# Reading a binder's interface with LptA

An aspartate sits in a loop just past the end of an exposed β-strand in LptA, a bacterial lipopolysaccharide export protein. That strand and its neighboring loops form the site for a 78-residue minibinder.

The target sequence: MVLTALPLAAAEPTPEPPIYIESDSLKIDDSKGISIYQGNVIFRQGPDTLWADKLVIHSTARQEVDKIVASGEPARFDHDAEVEDEKSWGEAQTIEYHAGESLLILNGAARFQQGDNLFSGNRIEYEADKELVRAGKAVAGEGRVQIVIQPRSKDTEQQPEASPQ

The starting binder: MSEKIVREETFLVKLRINGKTVYVVIRKLIDEDDKRYLEIEAYDENGEPLEPKYEDGKFKPGDVSIDVNHRGRIRILR

This is the structural model for those sequences.
Amino acid sequence: MVLTALPLAAAEPTPEPPIYIESDSLKIDDSKGISIYQGNVIFRQGPDTLWADKLVIHSTARQEVDKIVASGEPARFDHDAEVEDEKSWGEAQTIEYHAGESLLILNGAARFQQGDNLFSGNRIEYEADKELVRAGKAVAGEGRVQIVIQPRSKDTEQQPEASPQ
Amino acid sequence: MSEKIVREETFLVKLRINGKTVYVVIRKLIDEDDKRYLEIEAYDENGEPLEPKYEDGKFKPGDVSIDVNHRGRIRILR
Repeated sequence: MVLTALPLAAAEPTPEPPIYIESDSLKIDDSKGISIYQGNVIFRQGPDTLWADKLVIHSTARQEVDKIVASGEPARFDHDAEVEDEKSWGEAQTIEYHAGESLLILNGAARFQQGDNLFSGNRIEYEADKELVRAGKAVAGEGRVQIVIQPRSKDTEQQPEASPQ
Repeated sequence: MSEKIVREETFLVKLRINGKTVYVVIRKLIDEDDKRYLEIEAYDENGEPLEPKYEDGKFKPGDVSIDVNHRGRIRILR
């Protein structure tokens, strides 16, 4: 779900859709801000579905979901947007979603498809608010323009800009 | 009570434990005074409420047990 700022409308917050989870087990350790789901895990919220062997949900002190970490062989997600070009799916050994940054990280034999574009690599980062994909082993540059590189290369492709911004 | 909930996150959880299906509804709440609440209720596979018990860090709806370590107030519904 993409957060949309309400224009000058009266204070009418948009409620988040409920989180639905299936698993074989659940452990809640709120002293650490975590909940652990194991075994045939399915996570659903709005247009997002995630399949994994294990799912860890991190919450802030204000009981907000902060980060979701899924692992499997592979872990998979699907984003069923209403617009075809915005639909996406991905898989990796580990998938992290960082809610405050709208950041998705796929680690380990990663594949990610957005619309007609397919990306592969050991690590893929996707910033959903910016529709920005980074792929490769390591971040060599920090520019706003990213070169999308590569399905299975052991080498990191060059970044076009070295200046952080 | 004049306190009102200012933050709520609802988790709808379907668990398969030892061949049984248990539905758990978890609500994580913050009121206007920043007090934390965890509300938990459970249902069997037919949607019938399970008798809940919370003791020694475990939520025990019916004959299953779930580890729950929470720093706020726990309200076991039903």

The structures and binding effects here, however plausible, are computed and not measured.

Binder strands 1 and 6 pair with the target's backbone at Ile19–Ser23 and Ile28–Asp30, the last being that aspartate. Strands 2 and 3 meet the target's Arg62–Gln63 loop. All mutations are in the binder, and each variant is built on and compared with the best design so far.

## 1. Ile76Val

What does trimming a methyl group from strand 7 do? Ile76Val is predicted to leave binding about the same. Neither side chain makes steady contact with the target, so Ile76 stays.

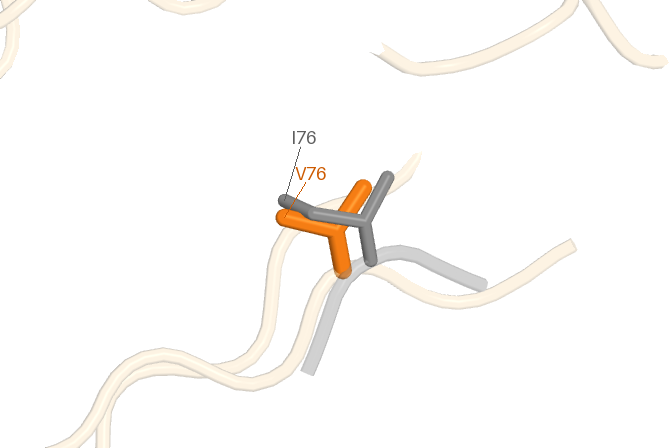
Ile76Val, with the old side chain gray and the new orange; target residues, blue in other close-ups, are too distant to appear. Only one of the repeated predictions is pictured each time, with dashes for its possible hydrogen bonds; only those that persist from model to model count as bonds in the text.

## 2. Arg16Glu/Ile66Ser

How does the binder take a charge reversal in strand 1 and a small polar residue in strand 6? The pair is predicted to diminish binding sharply and is dropped. Arg16 had a backbone hydrogen bond to the target's Ser23, and Ile66 rested against its Leu26. The variant cannot be placed reliably, so explanations are guesses: glutamate may be repelled by the target's nearby Asp24, and serine offers leucine little hydrophobic surface.

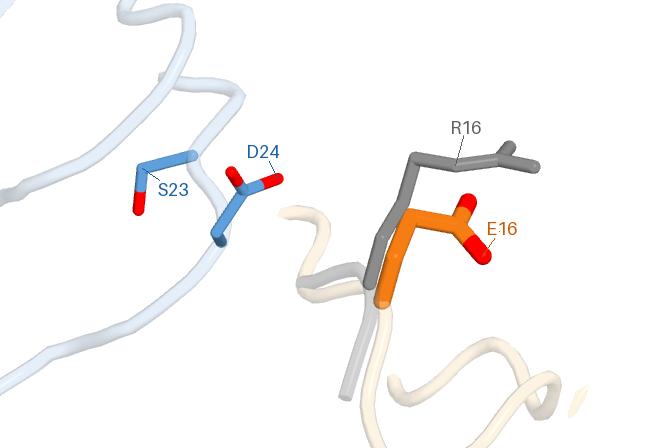
Arg16Glu beside the target's Ser23 and Asp24.

## 3. Lys28Phe

What happens when an aromatic ring replaces this strand 2 lysine? Predicted binding is essentially unchanged. Lysine lay against the target's Gln63, and phenylalanine touches its Asp30 as well. However, binder Thr10 and Tyr37 lose backbone hydrogen bonds, perhaps offsetting the extra packing. The starting design stands.

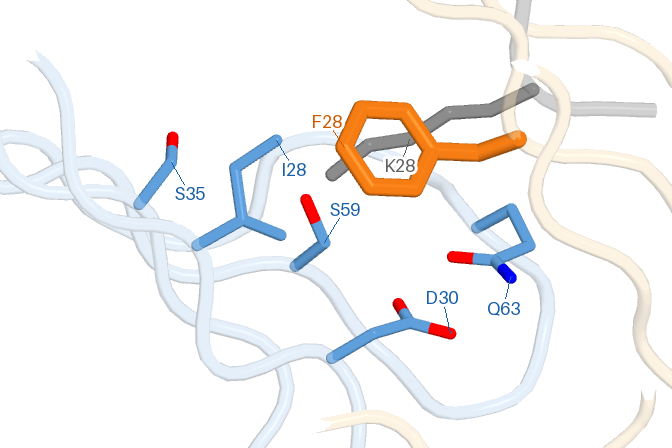
Lys28Phe near the target's Ile28, Asp30 and Gln63.

## 4. Ile30Gln/Asp67Asn/Asn69Arg

How do a polar residue in strand 2 and more positive charge in strand 6 fare? Together they are predicted to diminish binding and are discarded. Arg69 forms a salt bridge with the target's Asp29 but lacks asparagine's hydrogen bond to its Ser31. Asn67 no longer leans on the target's Lys27. Gln30 exchanges packing on the target's Gln63 for a bond to its Ala61 backbone, and binder Asp34 loses its salt bridge to the target's Arg62. The new bonds apparently do not cover the losses.

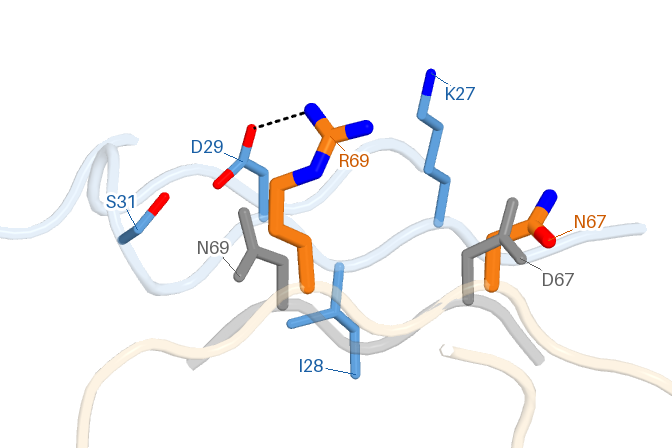
Asn69Arg and Asp67Asn along the target's Lys27, Ile28, Asp29 and Ser31.

## 5. Glu9Gln/Leu12Phe

What comes of removing a charge and adding a ring in strand 1? This variant is predicted to boost binding and becomes the best design so far. Glu9 sat near the target's like-charged Glu16, and neutral glutamine probably relieves that repulsion. Phe12 keeps leucine's backbone pairing and its packing on the target's Pro18 and Tyr20, ring-shaped partners that may suit an aromatic face. Either mutation could be responsible.

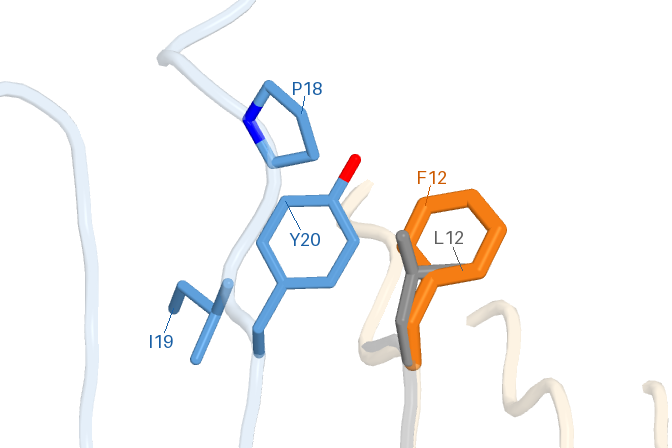
Leu12Phe beside the target's Pro18, Ile19 and Tyr20.

## 6. Phe11Gln/Lys28Leu/Val68Thr

What if strands 1 and 6 become more polar while strand 2 loses a charge? The combination is predicted to diminish binding and is set aside. Gln11 hydrogen-bonds to the target's Tyr37 but leaves its Ile57. Leu28 cannot keep the bonds lysine now makes to the target's Asp30 and Ser59. Thr68 loses valine's packing on the target's Ile28, and neighboring strand 6 contacts disappear too, suggesting that this strand loosens.

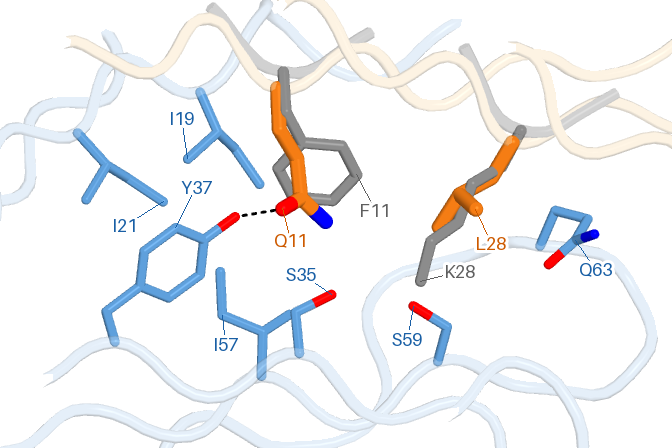
Phe11Gln and Lys28Leu near the target's Ile19, Tyr37, Ile57, Ser59 and Gln63.

## 7. His70Phe

How do histidine and phenylalanine compare in the loop after strand 6? His70Phe is predicted to boost binding and is carried forward. Histidine touched and hydrogen-bonded to the target's Asp30. Phenylalanine gives up the bond but packs against both Asp30 and Gln63 of the target, while binder Leu29 gains a backbone bond to that glutamine. Spanning the two target loops seems worth more than the lost polar contact.

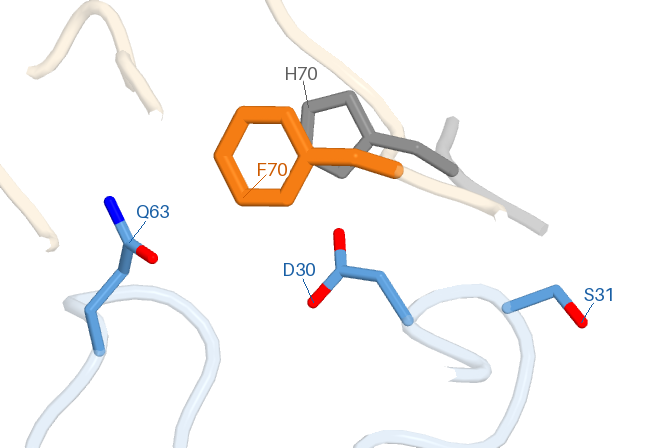
His70Phe with the target's Asp30, Ser31 and Gln63.

## 8. Thr10Leu/Asn69His/Phe70Val

What follows when strand 1, strand 6 and the adjoining loop change together? The three mutations are predicted to diminish binding, so none is kept. Leu10 adds packing on the target's Pro18, but His69 lacks asparagine's hydrogen bonds to the target's Asp29 and Ser31. Val70 only grazes the target's Asp30 and is probably too short to reach its Gln63.

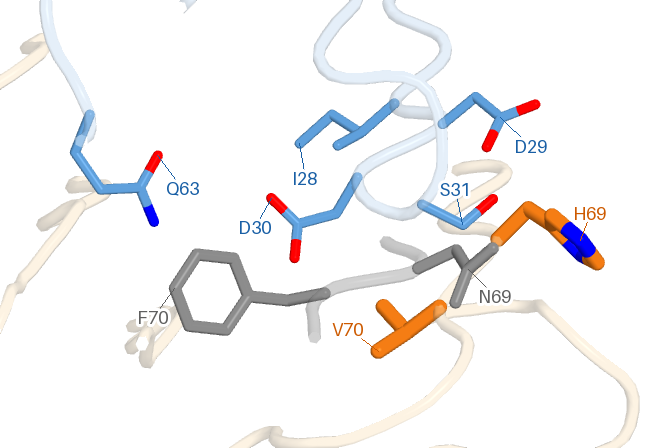
Asn69His and Phe70Val near the target's Asp29, Asp30, Ser31 and Gln63.

## 9. Ile30Gln/Arg71Tyr

What about glutamine in strand 2 with tyrosine in the loop after strand 6? This pairing is predicted to diminish binding and is dropped. Tyr71 preserves arginine's contacts with the target's Asp30 and Ser31. Gln30 still touches the target's Arg62, but both it and binder Phe70 lose the target's Gln63. That hints at a role for isoleucine's branched, nonpolar shape, though it is not tested alone.

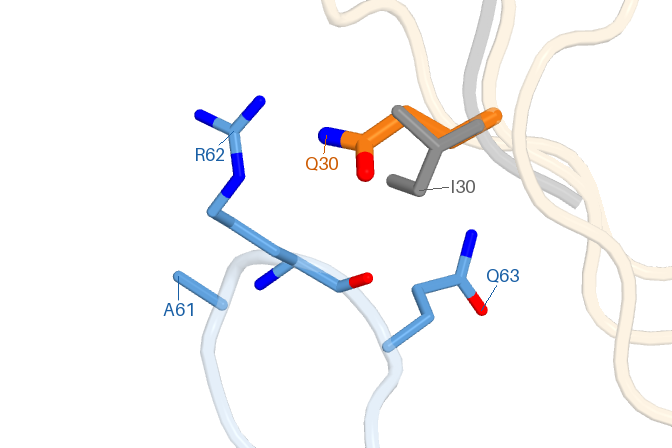
Ile30Gln beside the target's Ala61, Arg62 and Gln63.

## 10. Phe12Arg

How does a long, charged side chain compare with the ring at position 12? Phe12Arg is predicted to diminish binding, and phenylalanine stays. Arginine maintains the strand pairing and touches the target's Tyr20 but loses its Pro18. Both leucine and phenylalanine cover that proline, so a hydrophobic side chain appears to suit this patch.

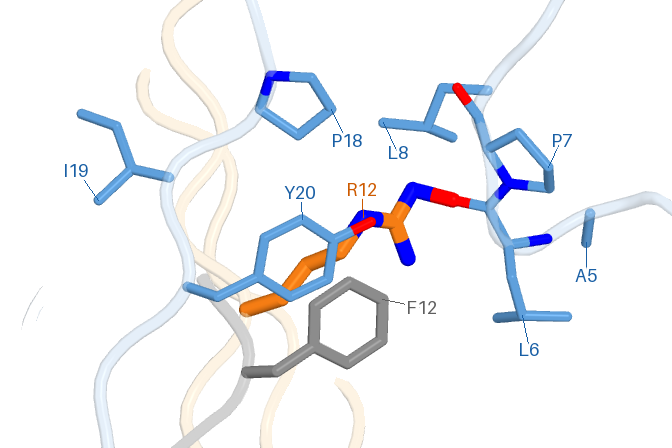
Phe12Arg near the target's Pro18, Ile19 and Tyr20.

## 11. Tyr37Phe

Does this strand 3 hydroxyl matter? Removing it has no clear effect on predicted binding. Residue 37 bonds to the target's Gln63 through its backbone, which phenylalanine does equally well. Tyrosine is retained.

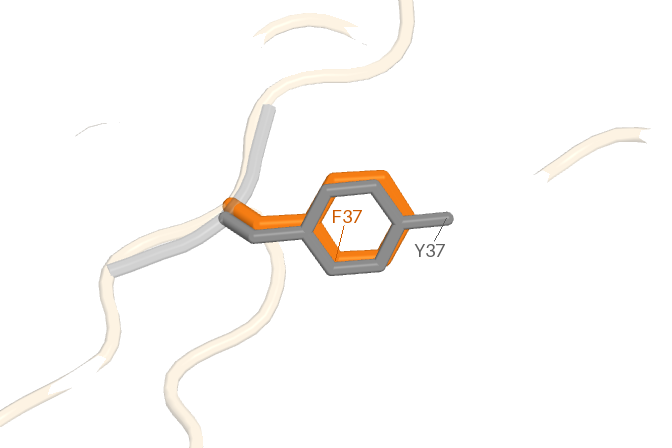
Tyr37Phe, with no target residue near enough to draw.

## 12. Ile30Thr/Asp34Ser/Phe70Leu

What do smaller side chains do in strands 2 and 3 and at loop position 70? They are predicted to diminish binding greatly and are discarded. Thr30 bonds to the target's Arg62 backbone but leaves its Gln63. Uncharged Ser34 loses the salt bridge to that arginine, and Leu70 has no lasting target contact. Together, these losses probably weaken the hold on both target loops.

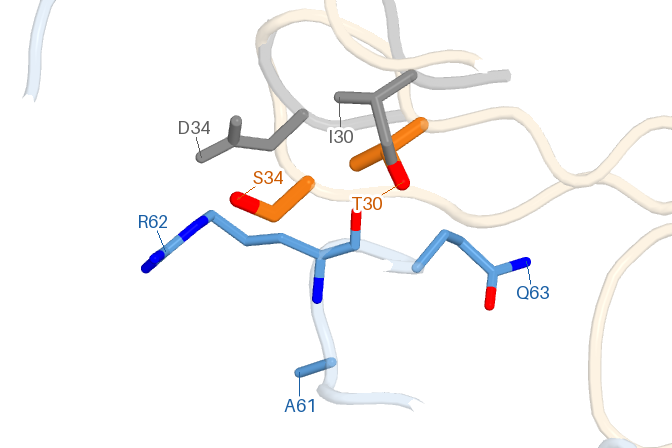
Ile30Thr and Asp34Ser by the target's Ala61, Arg62 and Gln63.

## 13. Glu8Lys/Asp67Leu/Arg71Tyr

Where do a strand 1 charge reversal, a strand 6 leucine and a loop tyrosine lead? The variant is predicted to diminish binding severely and is not kept. Residue 8 only brushes the target in either form. Leu67 loses aspartate's packing on the target's Lys27 and its backbone bond to the target's Ile28, and binder Ile66 and Val68 also disengage. Tyr71 shifts from the target's Asp30 and Ser31 to its Lys27. Tyrosine stayed in place in variant 9, so suspicion falls on losing the acid opposite that lysine.

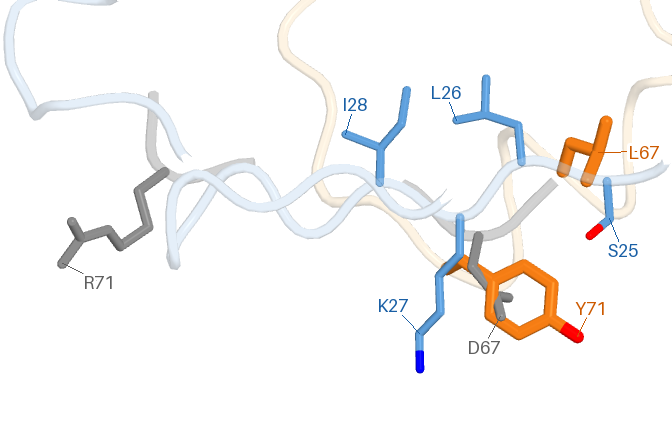
Arg71Tyr and Asp67Leu near the target's Ser25–Ile28, with the old binder overlaid on the new pose.

## 14. Lys4Ile/Phe11Ser/Arg71Val

What happens with two hydrophobic loop residues and a serine in strand 1? Predicted binding holds roughly steady, and the best design so far stands. Ile4 loses lysine's contact with the target's Ala11, Ser11 hardly reaches the target's Ile19 that phenylalanine covered, and Val71 keeps arginine's contacts with the target's Asp30 and Ser31. The contacts do not explain why losing the ring costs so little.

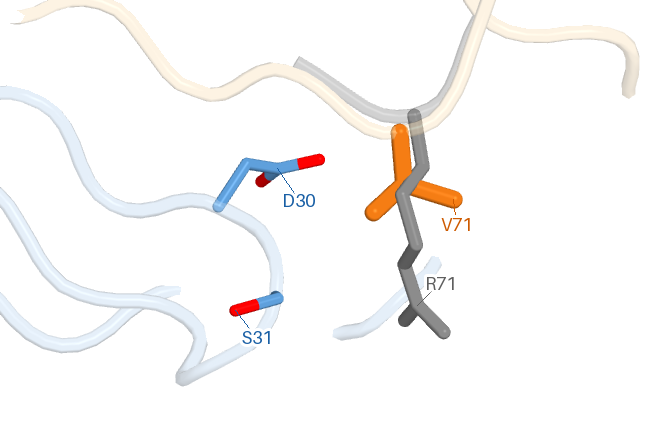
Arg71Val beside the target's Asp30 and Ser31.

## 15. Lys28Trp/Pro52Ala/Asp63Glu

How does tryptophan in strand 2 fare alongside changes in strand 4 and a loop? The trio is predicted to boost binding and is adopted. Trp28 keeps lysine's contact with the target's Gln63 and also reaches its Ile28, which phenylalanine did not pack against in variant 3. Binder residues 52 and 63 make no steady target contact before or after. The large indole is thus the likeliest cause, though indirect effects remain possible.

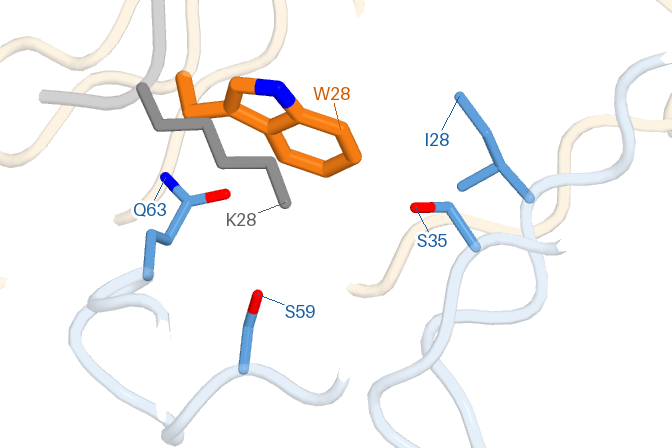
Lys28Trp among the target's Ile28, Ser35, Ser59 and Gln63.

## What LptA asks of a binder

The best design overall carries Glu9Gln/Leu12Phe/Lys28Trp/Pro52Ala/Asp63Glu/His70Phe and is predicted to boost binding greatly over the start, with a confidently modelled interface.

Its sequence: MSEKIVREQTFFVKLRINGKTVYVVIRWLIDEDDKRYLEIEAYDENGEPLEAKYEDGKFKPGEVSIDVNFRGRIRILR

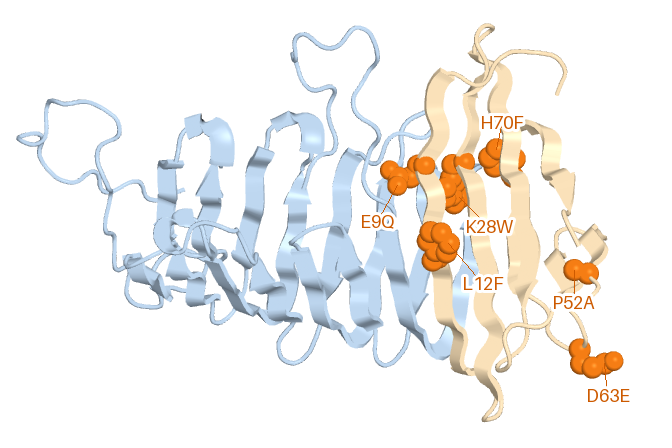
The final complex, with the target pale blue, the binder pale orange and the mutated side chains as orange spheres.

The predictions favor backbone pairing through binder strands 1 and 6, supported by hydrophobic side chains: Phe12 on the target's Pro18 and Tyr20, Ile66 on its Leu26, and Val68 and Trp28 on its Ile28. Binder Phe70 spans the target's Asp30 and Gln63, with Ile30 also resting on that glutamine.

On evidence from combined mutations, they also favor a neutral residue 9 near the target's Glu16, Arg16 by its Glu22 and Asp24, Asp34 by its Arg62, Asp67 by its Lys27, and Asn69 bonding to its Asp29. Binder positions 11, 37, 71 and 76 appear more tolerant. The models argue against arginine at 12, smaller aliphatic residues at 70, polar replacements at 30, and changes that loosen strand 6.